User: How does a nanobody grip a site where aromatic rings, which favour burial, lie among acidic and amide groups that need water or polar partners? The target is a DUF1349 domain-containing protein.

Target sequence: MDWYNEPAEWSETDDRLTVAVEGDTDFWRHTLHDFVADDAHFYHRDVSGDFTATVKLTGDYAAQYDQAGLMVREDETTWVKCGVELLDGVQQAGAVITRDASDWSVLPLAEDPDSVWIQVERIGSAVEVSYSLDGEAFMLLRQGYLSDAETLRVGPMAAAPQGEGFEVVFENFSVT

Starting nanobody: EVQLVESGGGLVQAGGSLRLSCVASGITVSLPWPAWYRQPPGNERDWVATILGKKTSYADSVKGRFTVSRDNAKNTLYLQMNSLEPEDTATYYCWDFTRNIWGQGTLVTVSS

In silico complex, binder last:
């Protein structure tokens, strides 16, 4: 596992990754304006073929757009980020599929959950994003085309586009 | 409910300066991803500038002349426009893309 844009403070034990997410960090391309950011944190490894990636998120989301989840990435122009994102004080299950330009979906989560499970599945050229509030029942959020590349980078992602940063814990990150 | 109100528009000679303000009300967090757009007479709305955190981005036509900034304590977004040209004539809008909310606009007219 390697970092793209390594955070200054992080730690990892067997099944737990703790990240101090740095402020002024994002992954976004163009949509609605010519804004590009590629300086958020991504902890990744190479995965070939079809896969399912899953992680449990526990984030201290505080500012607008504070976010954490999973990323699947070919290169700077082709990726998906998915996870939890804070909008107006409400945690959202969210996904951004980027193919030159970013395409954003969000769904408000009820009752301000302590933890959320995020799952992203690669099926050929498509990705499918699901979330769970209990780690057992997964709800489909988004399906879309991503890339037909044989090998993609996969792993935990976090960003704090507008705030000064926050802490997130990723537990039981797995790829099958 | 969230409302956005622009002000500071008016008539100015080419080479002049104006500062636009956009005041947001009904927000319980700091200004969401604020952006400025403009609509020249008889044309579509064009993106002008965005500020997210400390990052700014500008349309090529205004780079070096316009500066976007914000004051979180006042829930206010600013657009400092310098070296104005007649092609900058437009109604200027602030926009909250998260809520898809536009202000009413403020007219800027740049005379030659």
């Amino acid at each position: 596992m390697d970092w793209y844009n390594e955070p200054a403070e992080w730690s990892e034990t067997d099944d737990r990754l703790t990240v101090a997410v740095e402020g002024d960090t994002d992954f976004w391309r163009h949509t609605l304006h010519d804004f590009v950011a590629d300086d958020a944190h991504f902890y990744h490894r190479d995965v070939s073929g079809d896969f399912t990636a899953t992680v449990k998120l526990t984030g201290d989301y505080a500012a607008q757009y504070d976010q954490a989840g999973l990323m699947v990435r070919e290169d700077e122009t082709t990726w998906v980020k998915c996870g939890v994102e804070l909008l107006d004080g409400v945690q959202q299950a969210g996904a951004v599929i980027t193919r030159d330009a970013s395409d954003w979906s969000v769904l408000p989560l009820a009752e301000d959950p302590d933890s959320v499970w995020i799952q992203v599945e690669r099926i050929g050229s498509a990705v499918e994003v699901s979330y769970s509030l209990d780690g057992e029942a997964f709800m489909l959020l988004r399906q879309g085309y991503l890339s037909d590349a044989e090998t993609l980078r996969v792993g935990p992602m976090a960003a704090a586009p507008q705030g000064e940063g926050f802490e997130v814990v990723f537990e039981n990150f797995s790829v099958t | 409910e969230v409302q956005l109100v622009e002000s500071g528009g008016g008539l100015v000679q080419a080479g002049g300066s104006l500062r636009l303000s956009c005041v947001a009300s009904g927000i319980t967090v700091s200004l969401p991803w604020p952006a400025w757009y403009r609509q020249p007479p008889g044309n579509e709305r064009d993106w002008v500038a965005t500020i997210l955190g400390k990052k700014t981005s500008y349309a090529d036509s205004v780079k070096g002349r316009f500066t976007v900034s914000r004051d979180n304590a006042k829930n206010t977004l600013y657009l400092q426009m310098n070296s104005l040209e007649p092609e900058d004539t437009a109604t200027y809008y602030c926009w909250d893309f998260t809520r898809n909310i536009w202000g009413q606009g403020t007219l800027v007219t740049v005379s030659s």

Model: It has to cover the rings while leaving the polar groups satisfied. In the starting model, all three binding loops (CDRs) and some framework residues meet a surface that includes target Trp28, His33, Phe35 and Tyr65, along with aspartates and glutamines. Numbering is sequential along each chain, with no antibody scheme. All structures and binding effects here are computed estimates that only experiments could confirm.

User: Would you expect the first candidate, G53V, to destabilise the complex?

Model: Yes, it is likely destabilised severely. Binder Gly53 in CDR2 only grazes target Asp24, Pro161 and Gln162, yet with valine no reliable binding mode emerges. The loop may need glycine's small size or backbone freedom.

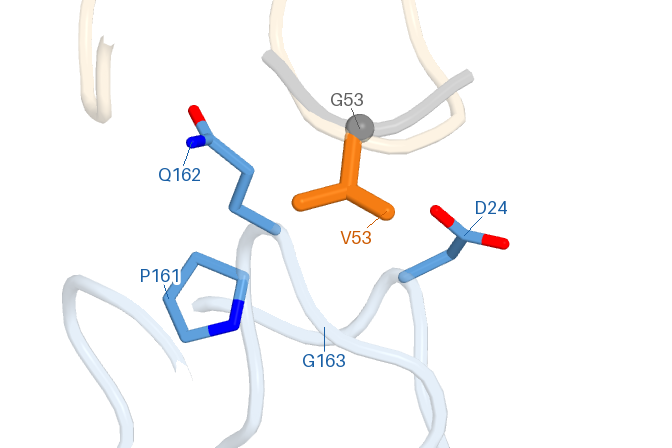
G53V overlaid on the earlier pose near target Asp24, Pro161 and Gln162, with the old side chain gray, the new one orange and target residues blue. Only one of the repeated predictions is pictured each time, with dashes for its possible hydrogen bonds; the text follows the consensus of the predictions, so the two can differ.

User: Would K54N be a gain or a loss for binding?

Model: A large predicted loss. Binder Lys54 rests against target Asp24 and hydrogen-bonds to it through the backbone. The variant cannot be placed with confidence, which these contacts do not readily explain.

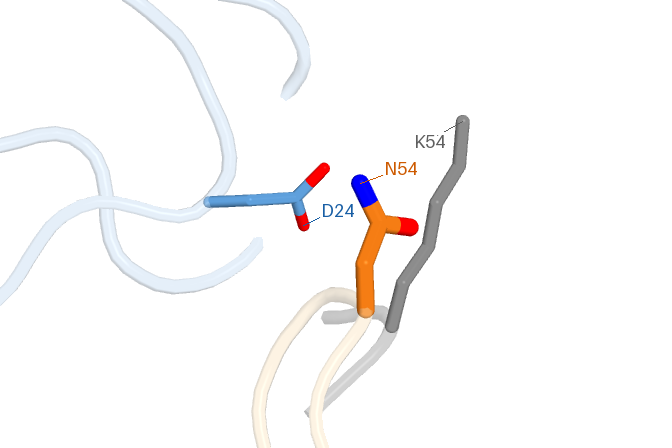
K54N overlaid on the earlier pose beside target Asp24.

User: Does P32L favour binding or disfavour it?

Model: It is predicted to favour it, and the edit is carried forward. Binder Pro32 in CDR1 lies against target Gln64, whereas leucine makes a backbone hydrogen bond to target Gln162. Binder Ser30 gains one too, while binder Leu31 switches from that glutamine to target Gln64. Removing proline frees a backbone NH and may let the loop settle differently.

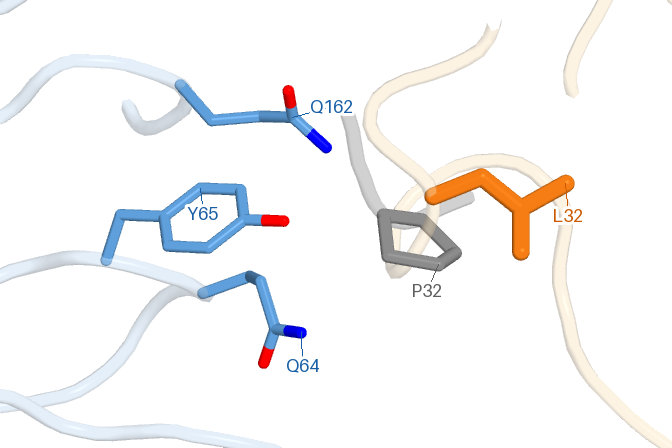
P32L with target Gln64, Tyr65 and Gln162.

User: Would you expect L52Y/S57T to destabilise the complex?

Model: Yes, likely by a wide margin against the best design so far. Binder Leu52 touches target Phe35, Tyr65 and Pro161, while binder Ser57 meets target Phe35 and bonds to the backbone of target Asp34. The variant has no dependable pose. Crowding is plausible, but neither edit can be blamed alone.

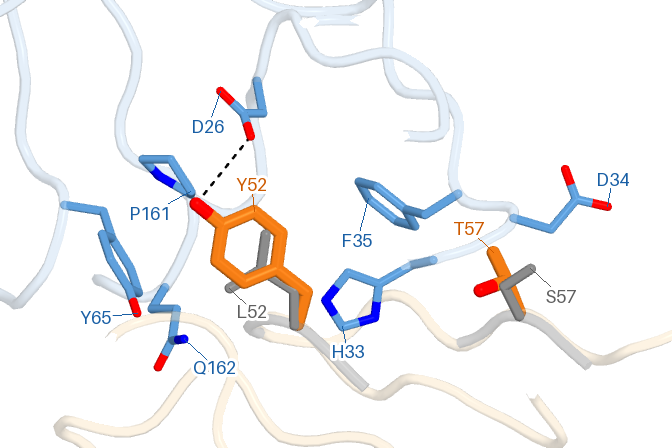
L52Y/S57T with target Asp34, Phe35, Tyr65 and Pro161.

User: Would F97Y be a gain or a loss?

Model: A large computed loss. Binder Phe97 in CDR3 nestles among target Trp28, Leu32, His33 and Trp104. Tyrosine gives no convincing complex, perhaps because its hydroxyl finds neither room nor a partner in this largely nonpolar patch.

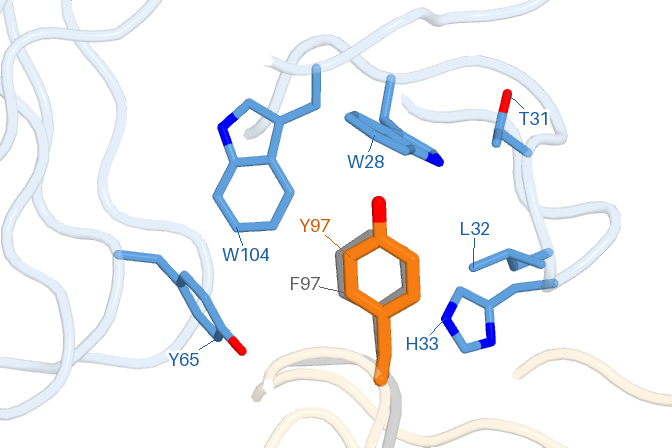
F97Y among target Trp28, Leu32, His33 and Trp104.

User: Does W33N favour binding or disfavour it?

Model: It strongly disfavours it in the prediction. Binder Trp33 in CDR1 spans target Trp28, His33, Phe35 and Tyr65. A small polar asparagine presumably cannot cover those rings, and the binder's placement becomes uncertain.

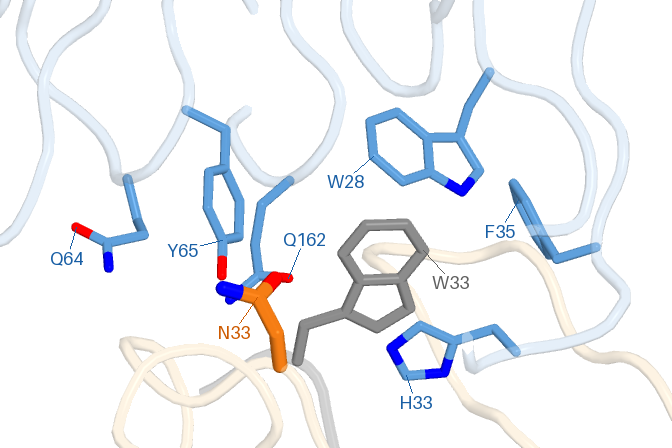
W33N overlaid on the earlier pose among target Trp28, His33, Phe35 and Tyr65.

User: Should G53F destabilise the complex?

Model: Yes, severe destabilisation is likely. Glycine's light contact with target Asp24, Pro161 and Gln162 gives way to an unresolved pose. Since a flat ring fares as poorly as branched valine, this position probably has little tolerance for a side chain.

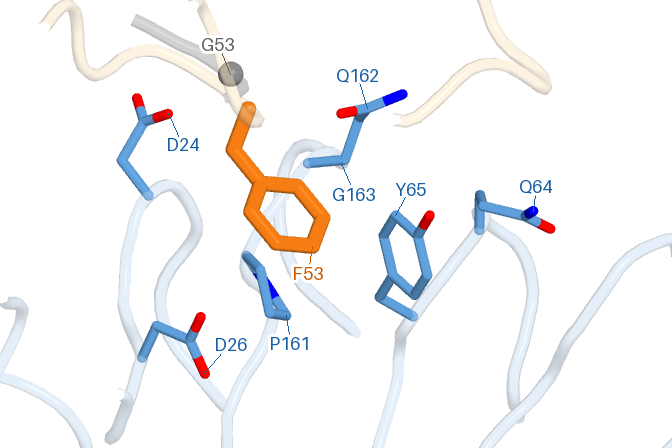
G53F overlaid on the earlier pose near target Asp24, Pro161 and Gln162.

User: Is R99Q a gain or a loss for binding?

Model: A large loss is expected. Binder Arg99 in CDR3 forms a salt bridge with target Asp88, and glutamine yields no trustworthy arrangement. Its neutral amide may be a poor partner for that carboxylate from this position.

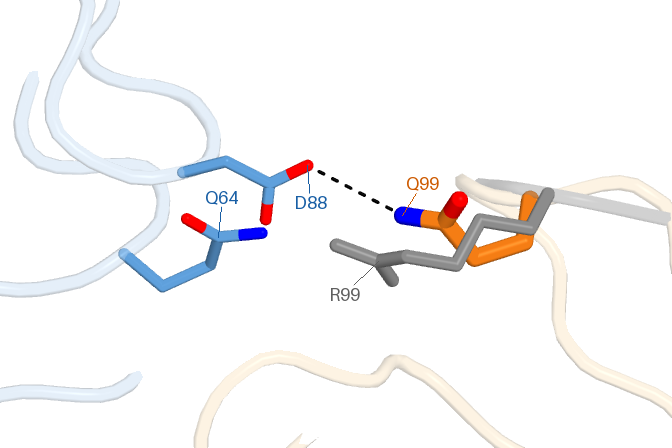
R99Q with target Gln64 and Asp88.

User: Does V29I favour binding or disfavour it?

Model: Neither, it seems from the prediction, so valine stays. Binder Val29 just brushes target Gln162, and isoleucine makes no lasting contact. That glutamine loses a hydrogen bond with the backbone of binder Ser30 and gains one with binder Arg70, possibly an even trade.

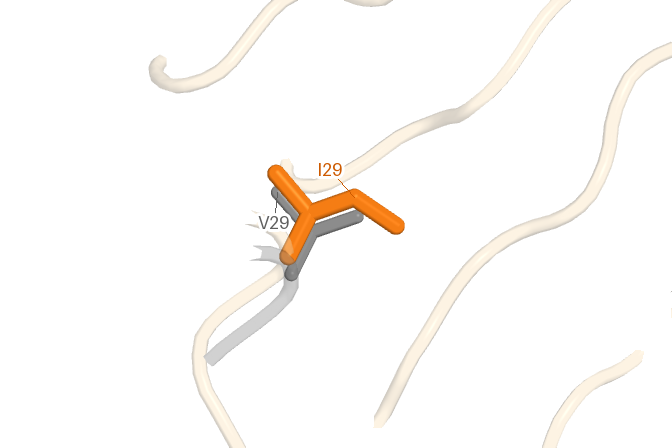
V29I, with no target residue near enough to draw.

User: Would you expect K55S to destabilise the complex?

Model: Yes, it is likely much less stable. Binder Lys55 in CDR2 lies along target Phe35 and Ala37, bonds to the backbone of target Asp24 and forms a salt bridge with target Asp39. Serine lacks both reach and charge, which may be why no clear pose remains.

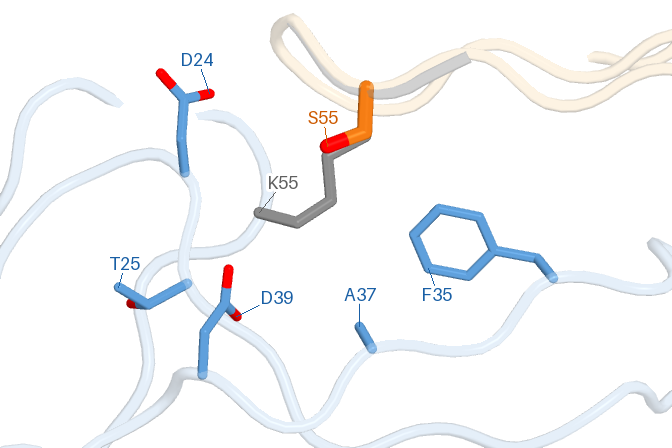
K55S with target Asp24, Phe35, Ala37 and Asp39.

User: Would F97L be a gain or a loss?

Model: A heavy predicted loss, with no well-defined complex. Leucine is hydrophobic but lacks the broad face that phenylalanine offers target Trp28, Leu32, His33 and Trp104. Together with the tyrosine result, this suggests that shape matters as well as polarity.

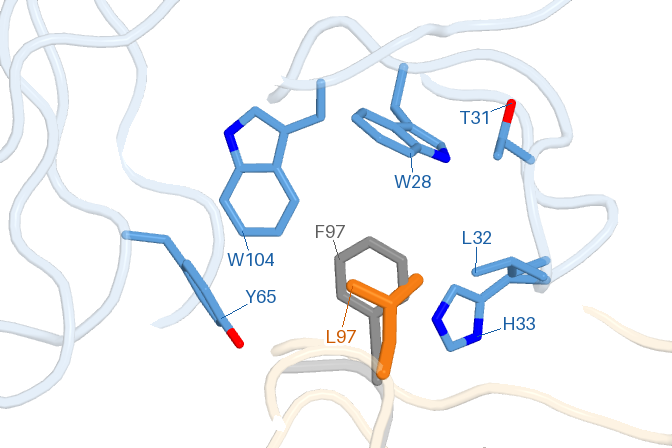
F97L among target Trp28, Leu32, His33 and Trp104.

User: Does L52Q favour binding or disfavour it?

Model: It favours modelled binding and joins P32L in the best design so far. Glutamine gives up leucine's contacts with target Phe35 and Tyr65, keeps target Pro161, and both touches and hydrogen-bonds to target Gln162. An amide may suit this polar edge better.

Other contacts shift too. Binder Trp33 gains a backbone hydrogen bond to target His33 as binder Trp47 loses its bond to that residue, and binder Lys55 leaves target Phe35 and Ala37 to lean on target Asp24.

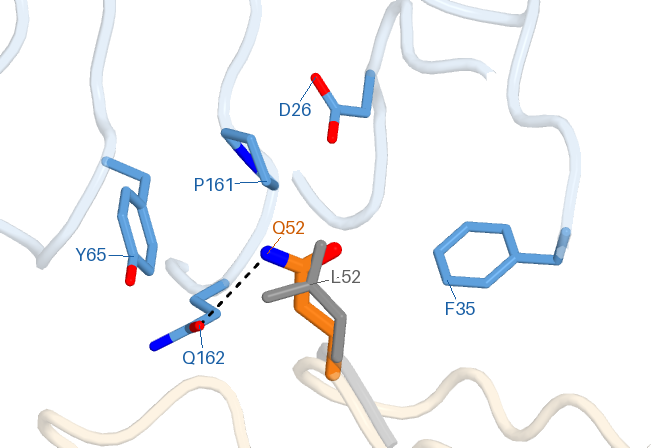
L52Q with target Phe35, Tyr65, Pro161 and Gln162.

User: Would W33Y destabilise the complex?

Model: Yes, likely to a large degree. Binder Trp33 covers the target's aromatic cluster and now hydrogen-bonds to target His33, whereas tyrosine leaves the docking uncertain. As asparagine also fares badly, the site seems to need the larger indole ring.

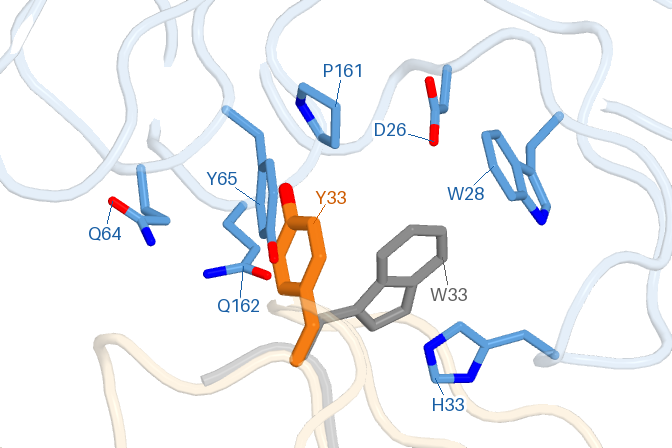
W33Y overlaid on the earlier pose near target Trp28, His33 and Tyr65.

User: Would L31F/S57T be a gain or a loss?

Model: A large computed loss. Binder Phe31 keeps the backbone bond to target Gln64, but its packing moves from there to target Asp88. Binder Thr57 touches target Phe35 as serine does. These modest shifts do not explain so large a drop, and neither edit is isolated.

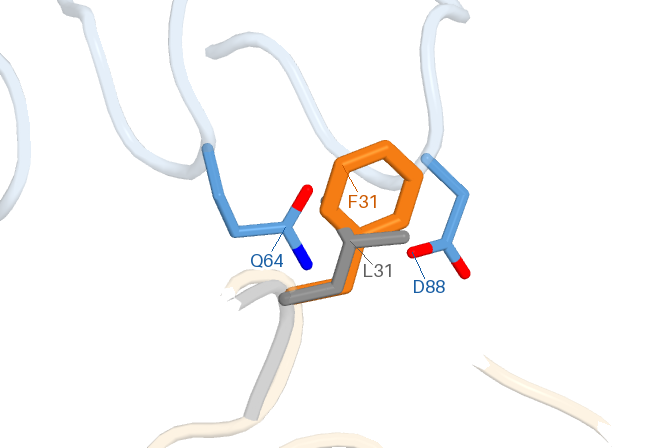
L31F with target Gln64 and Asp88.

User: Does S57Y/R99H favour binding or disfavour it?

Model: It is predicted to favour it strongly, and both edits are kept. Binder Tyr57 retains serine's contact with target Phe35, plausibly offering it more surface. Binder His99 replaces the salt bridge to target Asp88 with a hydrogen bond, and binder Gln52 moves its hydrogen bond from target Gln162 to Asp26. The credit belongs to the pair, since neither edit appears alone.

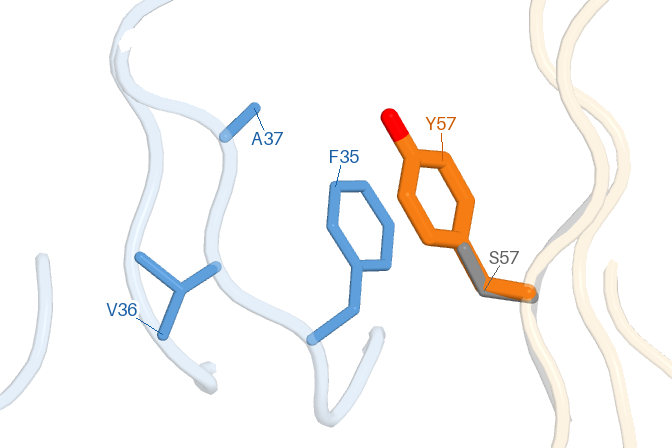
S57Y with target Phe35, Val36 and Ala37.

User: Would you expect P34L/F97D to destabilise the complex?

Model: Yes, it is likely destabilised greatly, with no credible pose. Binder Pro34 only skims target His33 but may shape CDR1. Aspartate at binder position 97 would put a charge against target Trp28, Leu32 and Trp104, where shedding water should be costly. Either edit could be responsible.

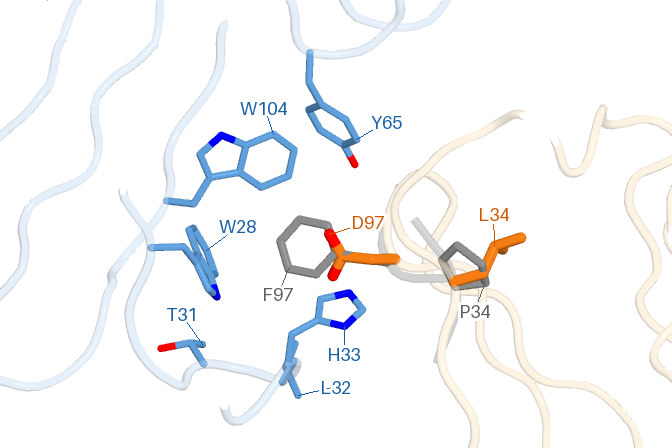
P34L/F97D overlaid on the earlier pose near target Trp28, Leu32, His33 and Trp104.

User: Is I27V/T50N a gain or a loss?

Model: A large loss in the prediction. Binder position 27 loses a faint contact with target Asp88. Binder Asn50, like threonine, bonds to target His33 and sits against it and target Phe35, while binder Gln52 swaps target Asp26 back for Gln162. The contacts neither explain the loss nor single out an edit.

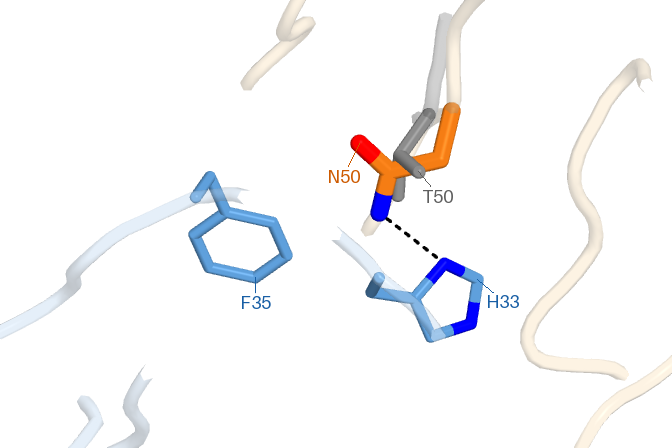
T50N with target His33 and Phe35.

User: On the best design so far, does K54N favour binding or disfavour it?

Model: Neither, by the prediction, so lysine stays. Asparagine preserves the packing and backbone bond with target Asp24 and adds a side-chain hydrogen bond to it. The same edit is very costly in the starting design, so the intervening edits may make the interface more tolerant here.

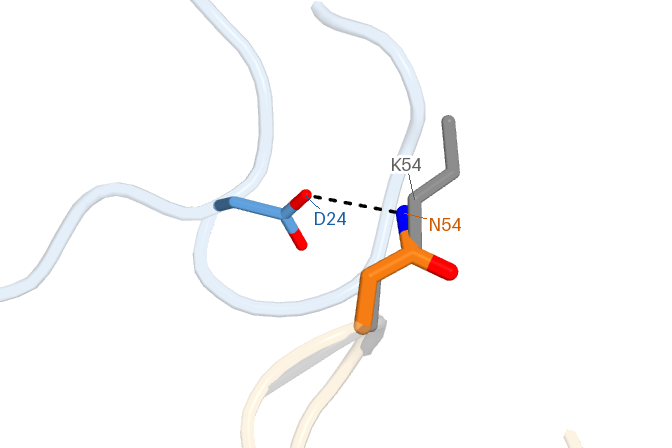
K54N beside target Asp24.

User: Which design is best overall?

Model: The one carrying P32L/L52Q/S57Y/R99H, which has a confidently modelled interface and is predicted to bind far better than the start.

Its sequence: EVQLVESGGGLVQAGGSLRLSCVASGITVSLLWPAWYRQPPGNERDWVATIQGKKTYYADSVKGRFTVSRDNAKNTLYLQMNSLEPEDTATYYCWDFTHNIWGQGTLVTVSS

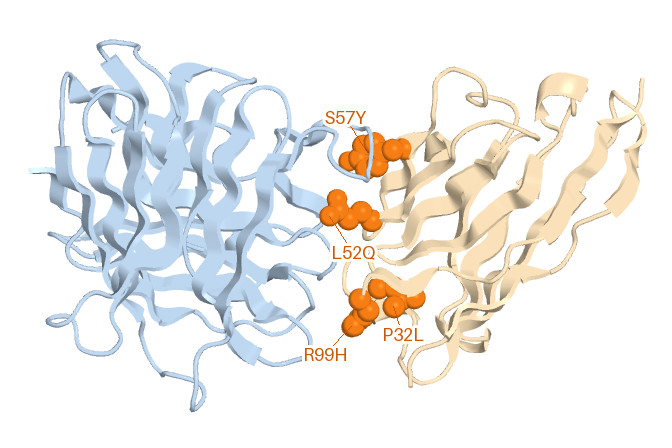
The whole complex, with the target pale blue, the binder pale orange and the P32L/L52Q/S57Y/R99H side chains as orange spheres.

User: What does this target want from a binder?

Model: The predictions favour a closely fitted aromatic core, with binder Trp33 across target Trp28, His33, Phe35 and Tyr65, and binder Phe97 against target Trp28, Leu32, His33 and Trp104. Binder Trp47, Thr50 and Trp95 also surround target His33, though none is varied alone.

Around that core they favour polar partners: binder Lys55 for target Asp24 and Asp39, binder Gln52 for target Asp26, and a CDR1 backbone, with leucine at position 32, that bonds to target Gln64 and Gln162. Binder Tyr57 and His99 are favoured as a pair, meeting target Phe35 and Asp88 respectively.

In the binder, they argue against bulk at Gly53, serine at position 55, glutamine at position 99, and even conservative replacements of Trp33 or Phe97.